The binder covers a mostly helical face of a TOG domain-containing protein from flowering plants (Mesangiospermae), where methionines, alanines and exposed aromatic rings lie among lysines and arginines. It is a 69-residue minibinder that lays two helices against this surface.

Target sequence: MTAADIFKAYGERIVDTMDPMLLQLLLKSSQDKRFVCEAAERSLTAMTTWVSPALLLPKLQPYLKNRNPRIRAKASMCFSRSVPNLGADGIQEYGLEKLIQIAASQLSDQLPESREAARALIVELQTVHDKKSTVATGENPEETTTTTASSWEQFCQSKLSPLSAQAVLRVTNAAPRGDDGLLLGS

Starting binder: MEEFVKIFIEFLEAFDEVPEDISEEEKEEMIELAESFYKDLAEGMPPEVREELEEAMEKAIEKVKSISQ

All structures and binding outcomes here are computational estimates, and none has been measured. Each mutant is built on and compared with the incumbent, the best design so far.

## Mutant 1: F11Y + E26D

Binder Phe11 rests against target Ser43, while binder Glu26 packs against target Phe35 and Val36 and hydrogen-bonds to their backbone. What does F11Y + E26D do?

Computed binding goes down. Tyr11 touches target Ala39, and Asp26 trades the backbone bonds for a salt bridge with target Arg34. Aspartate may be too short to reach that backbone, though the tyrosine could share the blame.

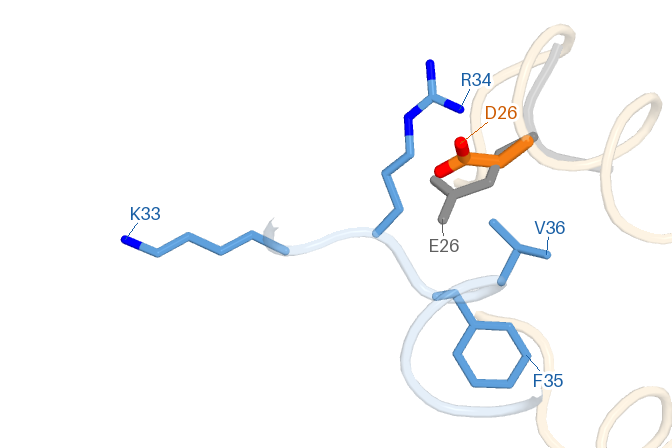
E26D beside target Lys33, Arg34, Phe35 and Val36, with the old side chain gray, the new one orange and target residues blue. Each close-up shows one of several predicted models, with close polar atoms joined by dashes; a bond that most other predictions lack is treated as absent in the text.

## Mutant 2: K6E

Lys6, on the binder's first helix, lies against target Trp50. How does reversing its charge with K6E play out?

The mutant comes out behind in the prediction, and its placement is uncertain. Lysine's long, positively tipped chain plausibly suits the electron-rich ring better than a carboxylate does.

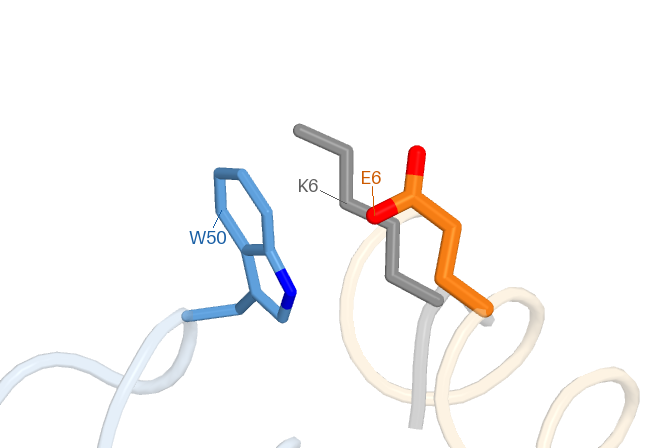
K6E next to target Trp50.

## Mutant 3: E26Q

E26Q keeps the shape of the binder glutamate that bonds to the backbone of target Phe35 and Val36, but removes its charge. Does that matter?

Computed binding falls sharply, and no reliable bound structure emerges. Backbone NH groups probably favor a carboxylate, with its two charged acceptor oxygens, over a neutral amide.

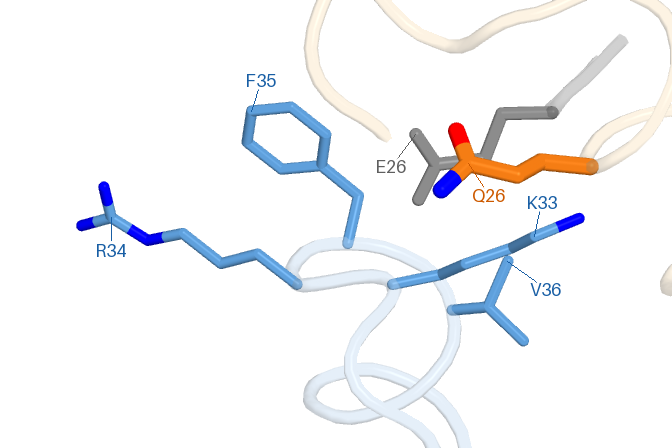
E26Q with target Lys33, Arg34, Phe35 and Val36.

## Mutant 4: F37G

Phe37, on the binder's second helix, covers target Met21, Gln24 and Leu25. What follows when F37G removes the side chain?

This mutant is expected to be a much weaker binder, and the model cannot place it with confidence. Glycine likely leaves the nonpolar patch uncovered and loosens the helix too.

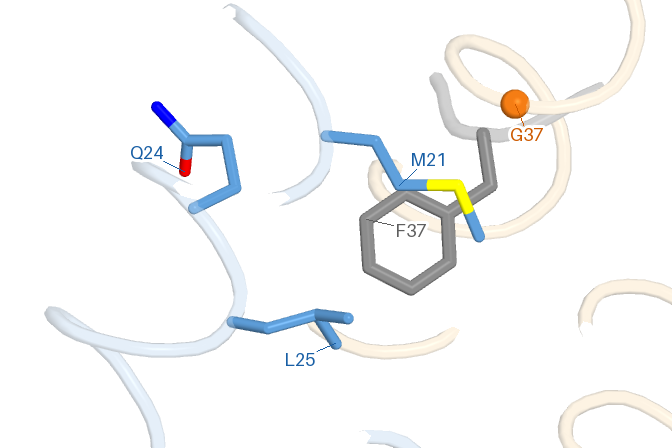
F37G facing target Met21, Gln24 and Leu25.

## Mutant 5: V18Q

Val18 sits in the binder's connecting loop and touches target Phe35. What is the effect of the polar replacement V18Q?

Computed binding hardly moves, so the incumbent stays. Gln18 finds no lasting partner, while binder Ile7 picks up target Met21 and binder Met1 leaves target Ile14. The valine contact appears dispensable.

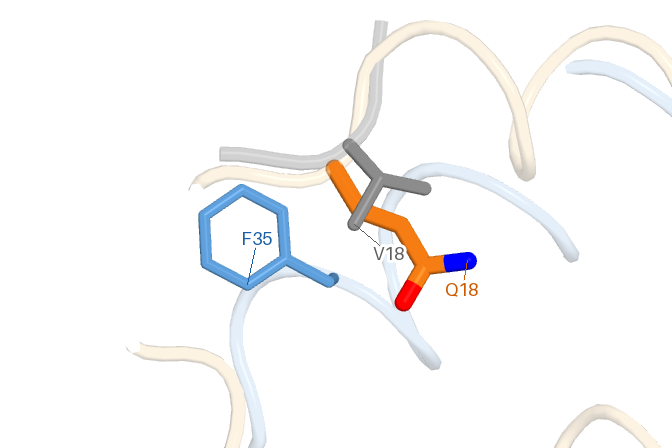
V18Q near target Phe35.

## Mutant 6: E3Q

Binder Glu3 leans on target Trp50 at the start of the first helix. How does neutralizing it with E3Q compare?

The prediction is essentially level, and the mutation is not kept. Gln3 still meets the ring, suggesting that this contact needs no charge. Binder Asp40 and Pro46 lose touch with target Pro20 and Tyr10, respectively, at no evident cost.

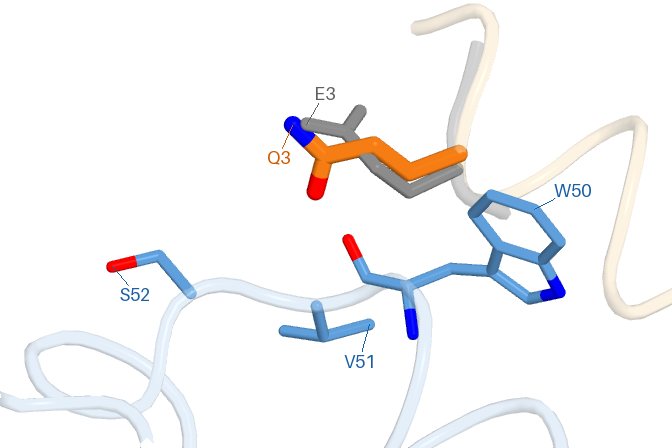
E3Q with target Trp50, Val51 and Ser52.

## Mutant 7: E26M

E26M puts a flexible, nonpolar chain where binder Glu26 both packs and hydrogen-bonds against target Phe35 and Val36. What happens?

The mutation is predicted to diminish binding greatly, leaving no dependable pose. Methionine could pack here but is a poor hydrogen-bond acceptor. As with glutamine, the missing carboxylate is the likely cause.

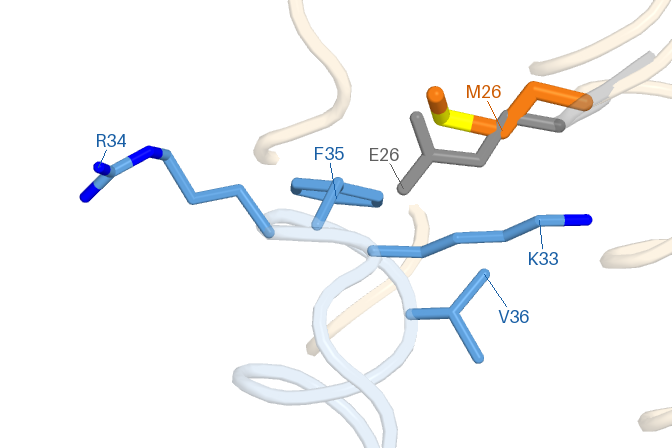
E26M laid onto the incumbent's pose, beside target Lys33, Arg34, Phe35 and Val36.

## Mutant 8: F37M

F37M exchanges the binder's ring over target Met21, Gln24 and Leu25 for a slimmer hydrophobic chain. Which fares better?

Methionine comes out ahead in the prediction, and this mutant becomes the incumbent. Met37 holds on to target Met21 and Leu25, although it and binder Leu33 both leave target Gln24. Binder Glu17 now touches target Phe35. Taken with the glycine result, this suggests that the patch needs nonpolar bulk and accommodates a flexible chain more easily than a rigid ring.

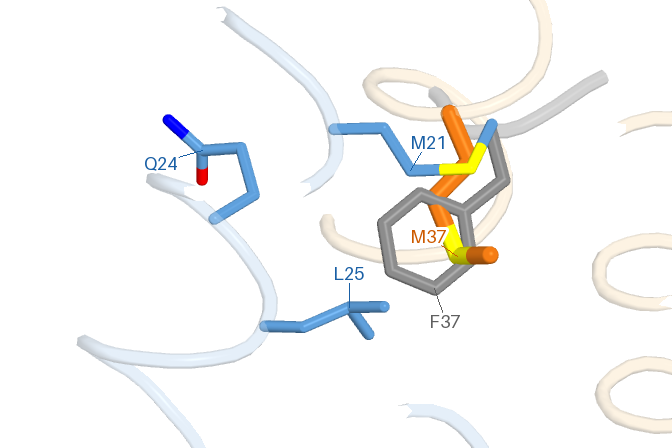
F37M against target Met21, Gln24 and Leu25.

## Mutant 9: F11Y + E26P + M30R

In the incumbent, binder Phe11 touches target Ala39, and binder Glu26 and Met30 both meet target Phe35 and Val36. Where does F11Y + E26P + M30R lead?

It falls far behind in the prediction, with no trustworthy arrangement of the complex. Losing the Glu26 carboxylate might suffice, but proline can also distort the helix, and arginine brings charge to a nonpolar spot. These effects cannot be separated.

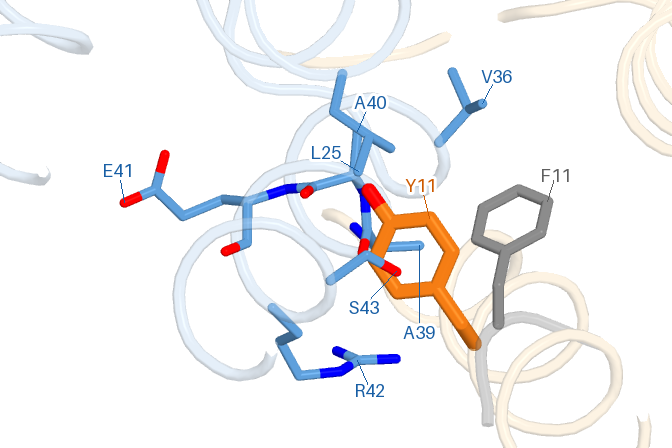
F11Y laid onto the incumbent's pose, near target Leu25, Val36, Ala39, Ala40 and Ser43.

## Mutant 10: F11L + D40I

Binder Phe11 contacts target Ala39, while binder Asp40 touches target Pro20 and makes a backbone hydrogen bond with target Thr17. What comes of F11L + D40I?

The pair is predicted to boost binding, and both mutations are carried forward. Leu11 keeps target Ala39 and adds a backbone hydrogen bond with target Ser43. Ile40 spreads across target Thr17, Pro20 and Met21, a largely nonpolar surface that probably suits it better than aspartate.

Elsewhere, binder Phe4 gains target Thr17 and binder Ile7 gains target Met21, while binder Glu17 and Val18 leave target Phe35. Neither mutation can be credited alone.

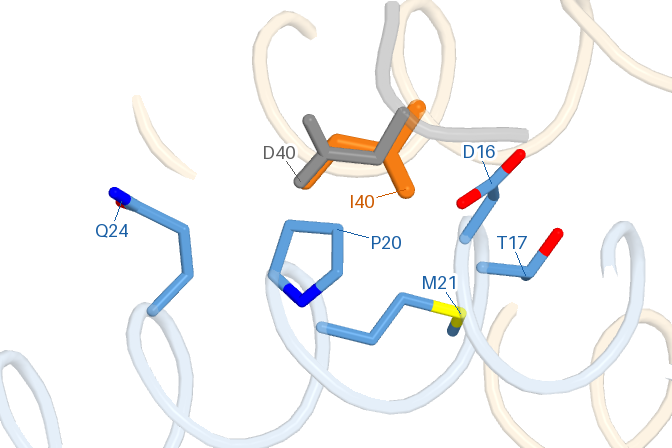
D40I with target Asp16, Thr17, Pro20, Met21 and Gln24.

## Mutant 11: K6Y + E29W + L33V

Binder Lys6 lies on target Trp50, and binder Leu33 on target Lys28 and Ala40. Binder Glu29 only grazes target Lys28, Gln31, Lys33 and Val36. How does K6Y + E29W + L33V fare?

Computed binding drops steeply, and the docking becomes uncertain. Tryptophan removes a negative charge near two lysines, valine shortens a packing side chain, and tyrosine gives up the positive charge beside the target's ring. Any of these could contribute.

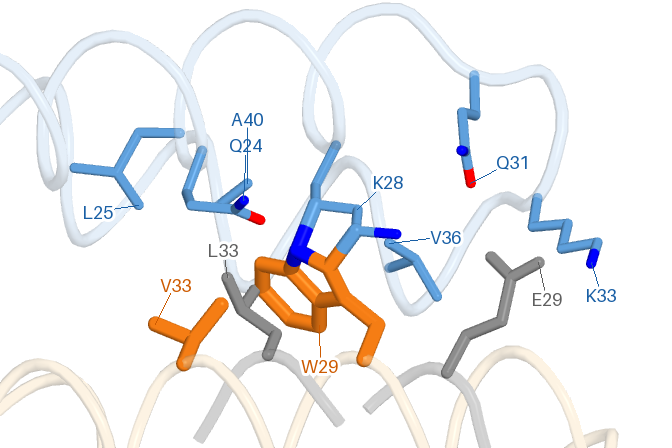
E29W + L33V near target Gln24, Leu25, Lys28, Lys33, Val36 and Ala40.

## Mutant 12: F4P

Binder Phe4 reaches target Ile14, Thr17, Met18, Met21 and Val51. What does F4P change?

The mutant is expected to be a weaker binder. Pro4 retains only target Met18 and Met21, and although binder Ile7 also comes to touch target Met18, the small proline ring probably leaves this broad hydrophobic site underfilled.

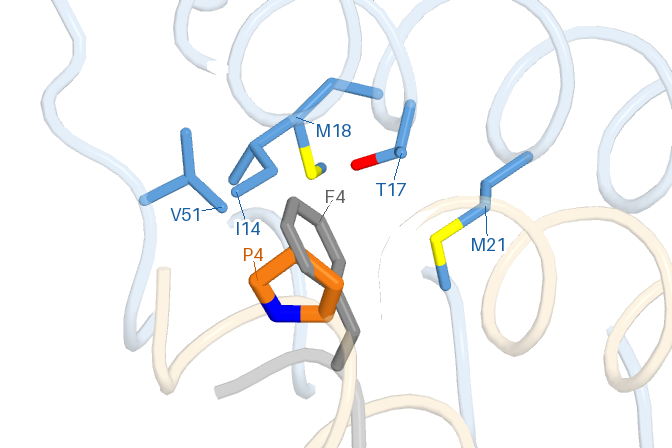
F4P among target Ile14, Thr17, Met18, Met21 and Val51.

## Mutant 13: E3P + S36T + L41V

Binder Glu3 packs against target Trp50 and Val51, while binder Ser36 and Leu41 just brush target Gln24 and Thr17, respectively. What is the result of E3P + S36T + L41V?

Computed binding goes up, and all three mutations enter the incumbent. Pro3 sits on target Trp50, and Thr36 packs against target Gln24. Val41 meets target Met21 and hydrogen-bonds through its backbone to target Arg13, as binder Gly44 loses a similar bond. Binder Glu2 gains a salt bridge with that arginine.

Proline often fits the start of a helix, and threonine offers an extra methyl group for packing, but the contribution of each mutation is unknown.

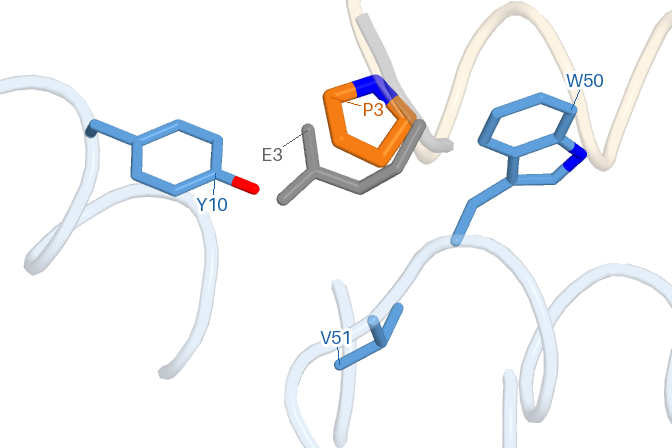
E3P beside target Tyr10, Trp50 and Val51.

## Mutant 14: A14S + I22V

Binder Ala14 nestles against target Ala39 and Arg42, and Ile22 in the binder's loop touches target Phe35. Does A14S + I22V make a difference?

The prediction shows little change, and the incumbent remains. Ser14 and Val22 keep the same partners, presumably because both substitutions are modest in size.

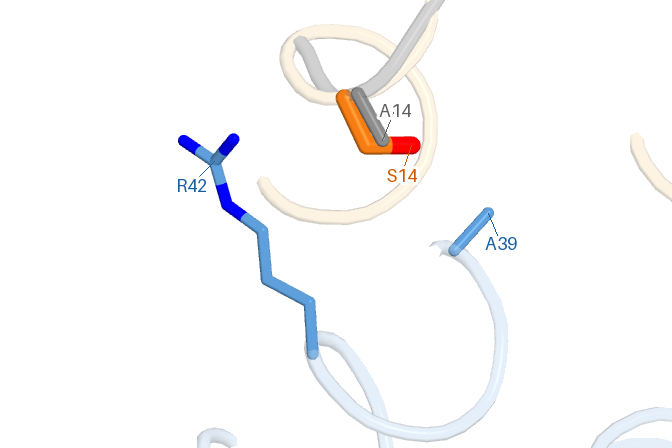
A14S against target Ala39 and Arg42.

## Mutant 15: A14S + G44I

Binder Ala14 contacts target Ala39 and Arg42, whereas Gly44, in the loop after the second helix, has no consistent partner. What about A14S + G44I?

The pair is predicted to diminish binding. Ser14 keeps its contacts and Ile44 reaches target Thr17, but binder Glu2 and Val41 lose their bonds to target Arg13, and binder Glu13 loses its salt bridge with target Arg42. Since A14S seemed harmless in the previous pairing, suspicion falls on isoleucine, which may resist a turn that glycine allows.

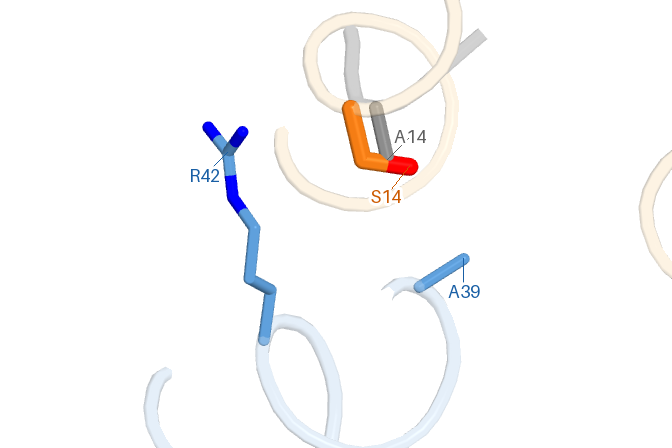
A14S with target Ala39 and Arg42.

## What the target wants

The best design is mutant 13, which carries E3P + F11L + S36T + F37M + D40I + L41V. It comes out far ahead of the start in the prediction, with a confidently modelled interface.

Final binder: MEPFVKIFIELLEAFDEVPEDISEEEKEEMIELAETMYKIVAEGMPPEVREELEEAMEKAIEKVKSISQ

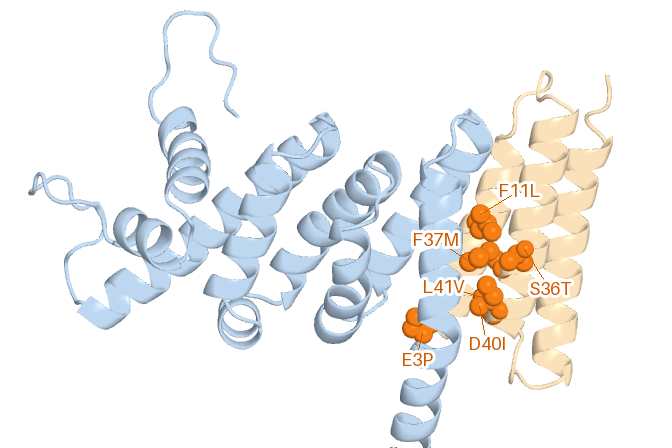
The final complex, with the target pale blue, the binder pale orange and side chains that differ from the start as orange spheres.

The predictions favor glutamate at binder position 26, bonding to the target backbone from Arg34 to Val36. They also favor nonpolar cover around target Met21, with a large ring at binder position 4 and methionine at 37. Isoleucine at 40 and valine at 41 join that cluster, and leucine at 11 rests on target Ala39, though these were tested only in combinations.

Against target Trp50, the predictions favor lysine at binder position 6, while position 3 accepts several side chains. Binder glutamates pair with target Arg13, Lys33 and Arg42 around the edges, and binder positions 14, 18 and 22 appear tolerant of the changes tried.

On this computed evidence, avoid replacing the binder's Glu26, cutting position 4 or 37 down to a small residue, making position 6 acidic and, more tentatively, putting a bulky branched side chain at 44.